# Side-chain changes in an antibody Fv against a DUF2829 domain-containing protein

The Fv covers a surface of a DUF2829 domain-containing protein from Negativicutes, formed by the N-terminal segment, a nearby helix with its following loop, and a helical stretch near the C terminus. The target sequence may be one domain of the protein. All structures and outcomes here come from prediction, and none is measured in an assay.

Target: MELKEGLLGFDTAIQLLKDDCKVTREKWVEQGKFIVYQKGYPKGIPCNKNTAEAWGLNEGDLFICNPYLQVRNEDGSHSMYSPSSDDVLAEDWCLYLTDDELAFNGLI

Starting Fv: VH: QVQLQESGGGLVNLGGSMTLSCVASGFDFDDYYMSWVRQTPEKTLELVAAISKSGILTYYPDTLKGRVTISRDNAKKTLYLQMSSLNFEDTALYYCARQSHDLDAEDYWGQGTTVTVSS VL: DIELTQSPPSLPVSLGDQVSISCRSSQSVLRSDGNDNLHWYLQKPGQSPKLVIYKVSNRYSGVPDRFSGSGSGTDFTLKISRVAAEDLGLYFCSQYYFLQRTFGSGTKLEIK

Numbering is sequential along each chain, not by an antibody scheme. Binder residues are marked VH or VL, and unmarked residues belong to the target.

Initially, VH Y33, VH S52, VH K53 and VH S54 hydrogen-bond to target D19, and VH K53 forms a salt bridge with D20. VH I56 and VH L57 rest on Q15 and L16, while CDR-L3 meets C21, E101 and F104. Each round modifies the current lead, beginning with this Fv.

## Round 1: VH L57W, VL R31W

This pair is predicted to weaken binding greatly and is dropped. In CDR-H2, VH L57 lies against L16, whereas tryptophan also reaches L3, C21, L95 and L107. In CDR-L1, VL R31 only grazes D100, and its replacement lies on E101 and F104. The salt bridge from framework VH K65 to E2 disappears. The bulky rings may fit poorly despite their wider contact.

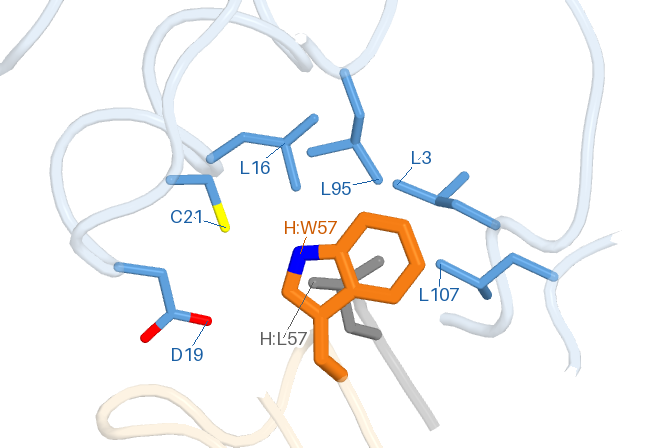
VH L57W near target L3, L16, C21, L95 and L107, with the old side chain gray, the new one orange and target residues blue. In every panel, a dashed line is a polar contact in that particular model; a bond that most other predictions lack is treated as absent in the text.

## Round 2: VH Y33I/S52Y/H101E

Predicted affinity is lower, so the lead stands. Isoleucine at VH 33, in CDR-H1, gives up the hydrogen bond to the D19 backbone, and tyrosine at VH 52 leaves D19 for C21. VH H101E places a carboxylate in CDR-H3 close to acidic D20. Charge repulsion and a looser hold on D19 are both plausible causes.

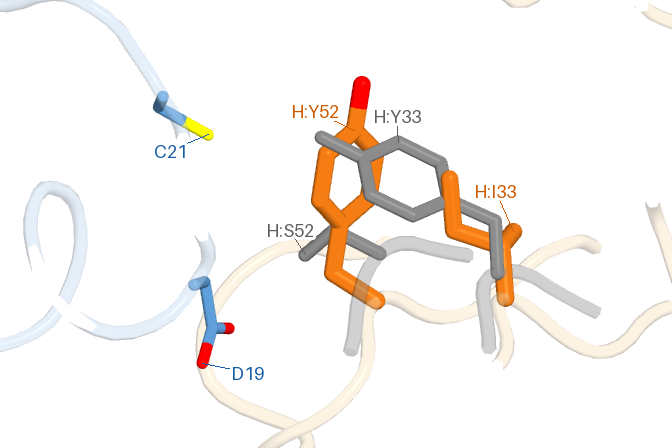
VH S52Y and VH Y33I with target D19 and C21.

## Round 3: VH L57R/T58M, VL R31N

The calculation disfavors this set, and it is not kept. Arginine at VH 57 extends from L16 to L3 and C21, bringing charge into a nonpolar patch, which may be costly. VH M58 makes a main-chain hydrogen bond with E2, which threonine only brushed. VL N31 has no stable contact, and the VH K65 salt bridge is lost.

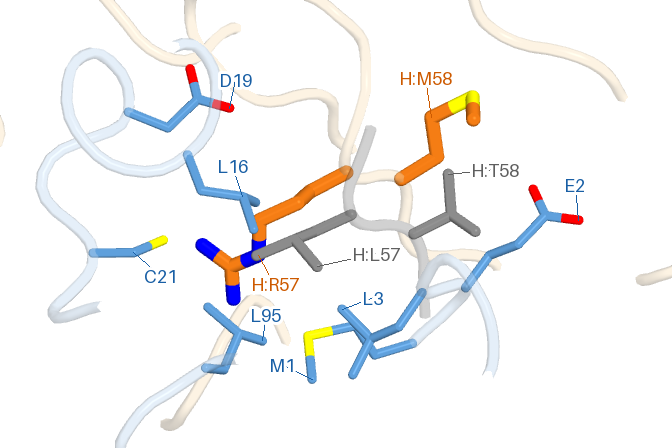
VH L57R and VH T58M beside target M1, E2, L3, L16 and C21.

## Round 4: VH H101G

Predicted affinity is essentially unchanged, and the lead keeps histidine. That side chain only skims D20, and glycine makes no lasting contact, suggesting that the position contributes little here.

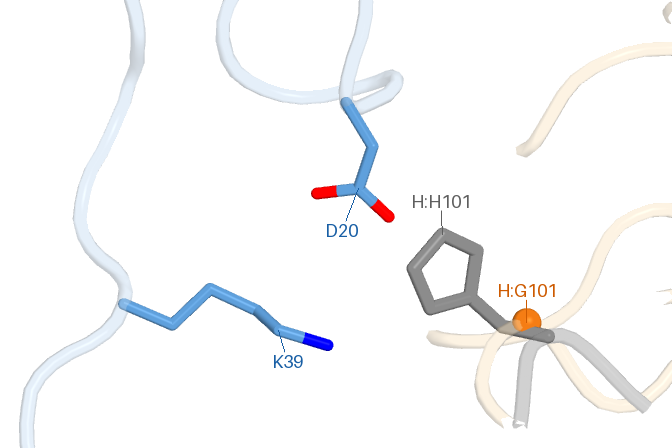
VH H101G near target D20 and K39.

## Round 5: VL Y97L

This substitution is predicted to strengthen binding and gives the new lead. The CDR-L3 tyrosine lies against E101 and F104. Leucine keeps F104 and adds a hydrogen bond from its backbone to N105, while VH Y59 also gains contact with N105. The smaller hydrophobic side chain may let the loop settle better against the helix, outweighing the loss of the VH K65 salt bridge and the VH K53 backbone bond to D19.

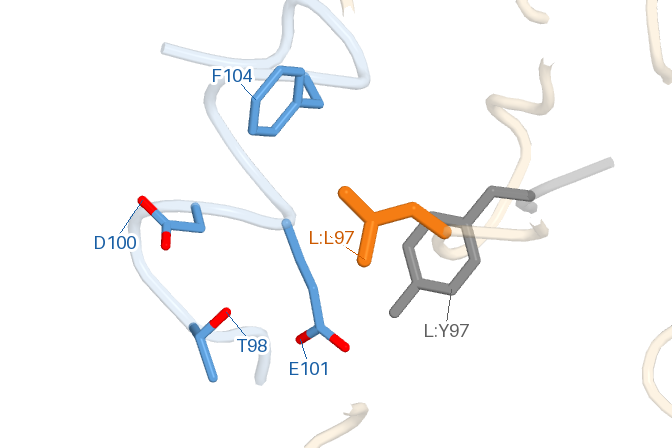
VL Y97L with target T98, D100, E101 and F104.

## Round 6: VH I56V, VL N35K

By the model, this variant is less likely to bind, and it is set aside. Shortening VH 56 trades contact with M1 for L16 while retaining Q15. VL 35 has no persistent target contact as either residue. These modest changes do not clearly explain the result.

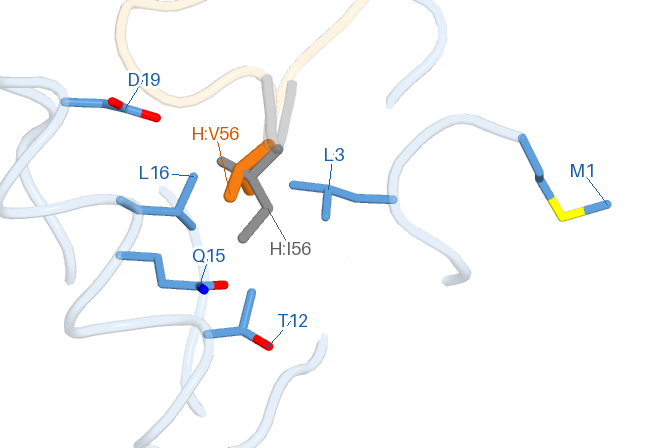
VH I56V among target M1, T12, Q15 and L16.

## Round 7: VH Y33L/Y59V, VL S32A

The combination is computed to be strongly unfavorable and is discarded. VH L33 lacks the hydrogen bond to D19, VH V59 touches L3 instead of N105, and VL A32 loses serine's faint contact with T98 and E101. The VL L99 backbone bond to N105 also goes. Disturbing both the D19 and N105 regions may account for the size of the predicted loss.

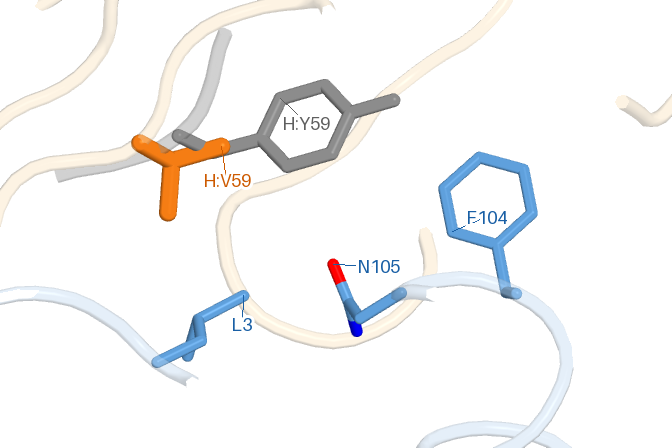
VH Y59V with target L3, F104 and N105.

## Round 8: VL V29K/Y96Q

Predicted affinity is higher, and both substitutions join the lead. Neither original residue has a steady target contact. VL K29 now lightly touches D100 and A103, and VL Q96 grazes F104. Farther away, VH T58 gains main-chain hydrogen bonds with M1 and L3, although VL R31 loses a salt bridge to E101. Lysine suits the acidic helix, but the benefit may be indirect and cannot be assigned to either change.

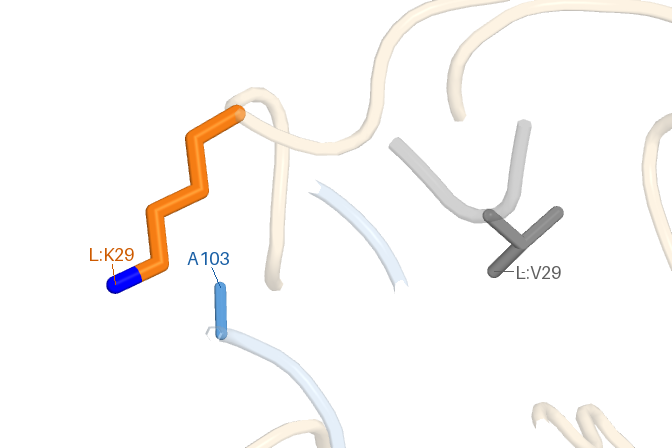
VL V29K near target A103, with the previous binder superimposed on the new pose.

## Round 9: VH Y33H

Histidine here is predicted to weaken binding sharply, so tyrosine stays. The new ring preserves the packing and hydrogen bond with D19 and adds a bond to D20. However, VH K53 no longer packs against D20, VH T58 loses its bond with L3, and VH Y60 leaves E2. The added bond may come at the expense of how CDR-H2 sits.

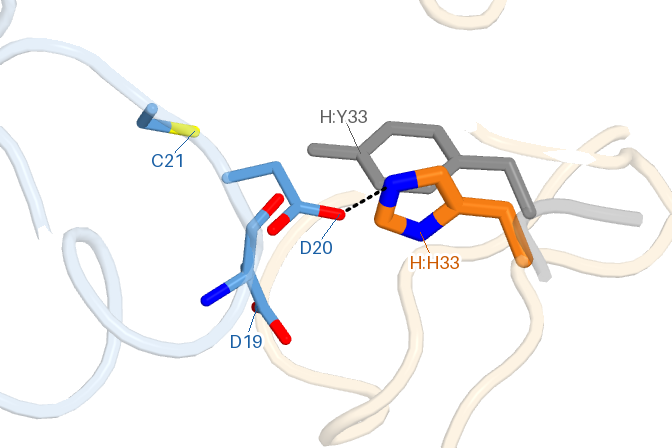
VH Y33H beside target D19, D20 and C21.

## Round 10: VH I56V, VL N35K/Q100R

The calculation finds no clear difference, and the lead is retained. Valine at VH 56 keeps Q15 but loses the main-chain bond with M1, and VL K35 again makes no stable contact. In CDR-L3, VL R100 preserves glutamine's contacts with F104 and N105 and adds a hydrogen bond to the F104 backbone. Arginine may offset the pair from round 6, though the lead has also changed since then.

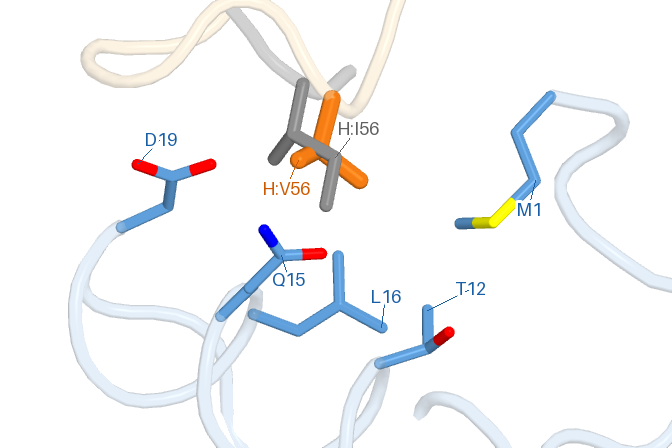
VH I56V with target M1, T12, Q15, L16 and D19.

## Round 11: VL K29L/Q100K

This pair is computed to be unfavorable and is not adopted. VL L29 packs against F104 in place of lysine's light contact with D100 and A103, while VL K100 keeps glutamine's contacts. Removing positive charge near the acidic helix may matter, as may the loss of the VH T58 bond with L3.

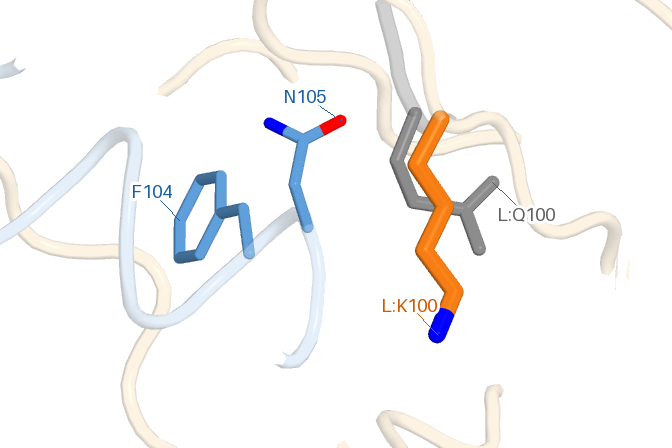
VL Q100K beside target F104 and N105.

## Round 12: VH K53I, VL L30A

Predicted affinity falls, leaving the lead as it is. Isoleucine at VH 53 still touches D19 but cannot form the salt bridge with D20. Alanine at VL 30 loses leucine's packing on F104 and only brushes D100. Either loss could explain the outcome.

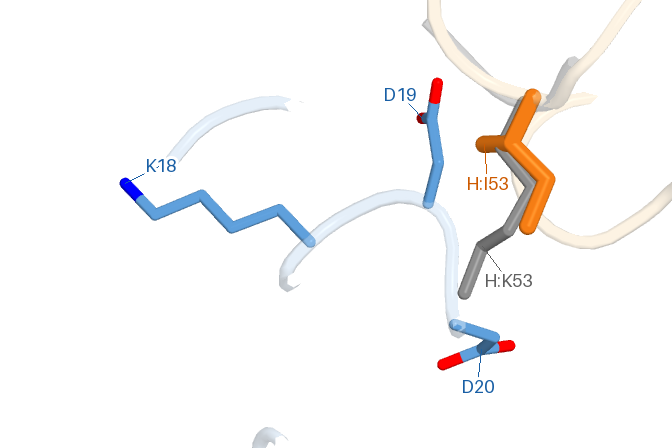
VH K53I near target K18, D19 and D20.

## Round 13: VH S54F, VL R31K

The model makes this variant much less likely to bind, and it is dropped. Phenylalanine at VH 54 lies on K18 and D19 and keeps the backbone bond, but lacks the hydroxyl that serine offers D19. VL K31 loses arginine's backbone bond to D100, and the VH T58 bond with L3 also disappears. The added nonpolar contact appears to be a poor exchange for these polar ones.

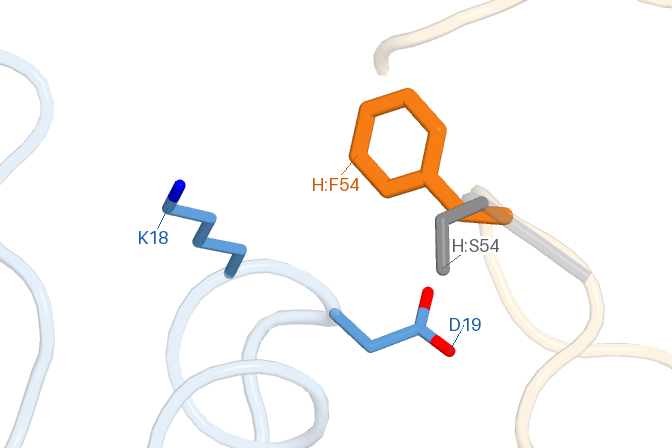
VH S54F with target K18 and D19.

## Round 14: VH L57R, VL F98S

These substitutions are strongly disfavored by the calculation and are not carried forward. Arginine at VH 57 exchanges M1 for C21 while remaining on L3 and L16. Serine at VL 98 loses all of phenylalanine's packing on L3, C21, L97 and N105. The Fv shifts, and VH I56 and VH T58 lose their main-chain bonds with M1. Polar side chains probably suit this hydrophobic patch poorly.

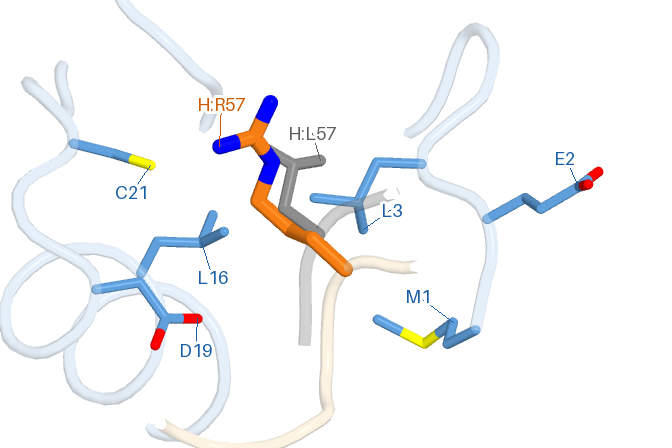
VH L57R among target M1, L3, L16 and C21.

## Round 15: VH Y33P, VL Q100G

The pair is computed to be roughly neutral, so the lead stands. VH P33 loses contact with D19. VL G100 gives up packing on F104 and N105 but keeps the backbone bond to N105. The contacts do not explain this tolerance, which suggests that neither original side chain is indispensable.

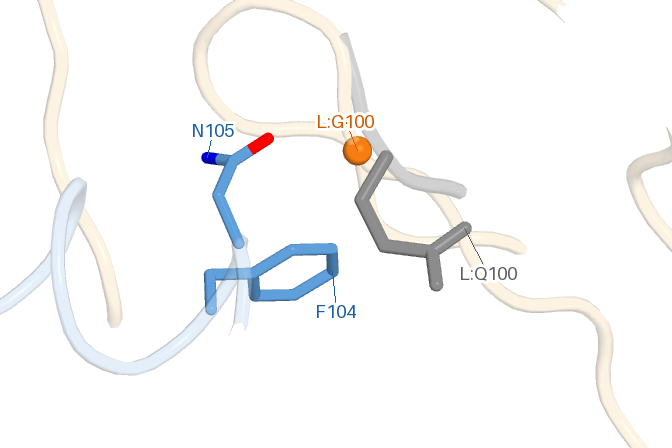
VL Q100G with target F104 and N105.

## Round 16: VH S52I/I56L, VL D33N

This set is predicted to strengthen binding and becomes the lead. VH I52 packs against D19 without serine's hydrogen bond. VH L56 keeps M1 and Q15 and adds L16, while VH T58 gains a further bond to the M1 backbone. VL D33 has no steady contact, and asparagine there just reaches D100. Better aliphatic packing and less negative charge near the acidic helix may both help, but their effects are not separated.

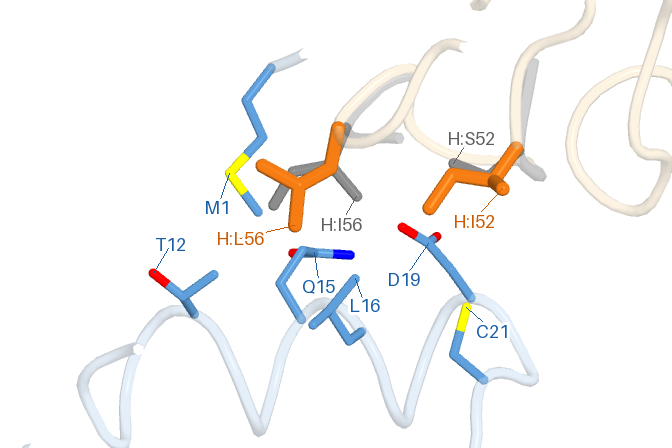
VH I56L and VH S52I near target M1, Q15, L16, D19 and C21.

## The resulting Fv and what the target favors

The best design carries VH S52I/I56L and VL V29K/D33N/Y96Q/Y97L. Its predicted affinity is far higher than that of the starting Fv, and its interface is modelled with confidence.

Final Fv: VH: QVQLQESGGGLVNLGGSMTLSCVASGFDFDDYYMSWVRQTPEKTLELVAAIIKSGLLTYYPDTLKGRVTISRDNAKKTLYLQMSSLNFEDTALYYCARQSHDLDAEDYWGQGTTVTVSS VL: DIELTQSPPSLPVSLGDQVSISCRSSQSKLRSNGNDNLHWYLQKPGQSPKLVIYKVSNRYSGVPDRFSGSGSGTDFTLKISRVAAEDLGLYFCSQQLFLQRTFGSGTKLEIK

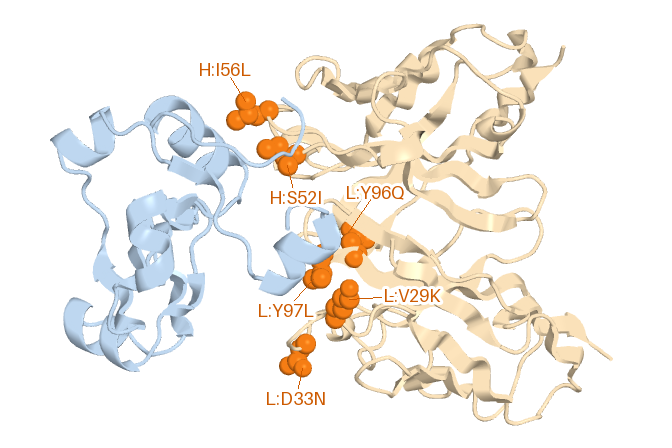
The final complex, with the target pale blue, the binder pale orange and side chains that differ from the start as orange spheres.

Around target D19 and D20, the predictions favor a small hydrogen-bond donor at VH 54 and a positive charge at VH 53, while VH 52 can be aliphatic. Tyrosine is the best-supported residue at VH 33, although proline is tolerated in one combination.

On the patch formed by M1, L3, L16 and C21, they favor leucine at VH 56 and VH 57 and phenylalanine at VL 98, with VH T58 pairing with the N-terminal backbone. At F104 and N105, they favor leucine at VL 97, the only gain isolated to one substitution, supported by VL L30 and CDR-L3 backbone hydrogen bonds. Near acidic D99 and D100, basic or neutral polar CDR-L1 residues appear suitable, including VL R31.

The predictions argue against histidine at VH 33. Less certainly, since these occur only in combinations, they disfavor large rings at VH 52, VH 54 and VH 57, charged or small polar residues on the hydrophobic patch, and a carboxylate beside D20.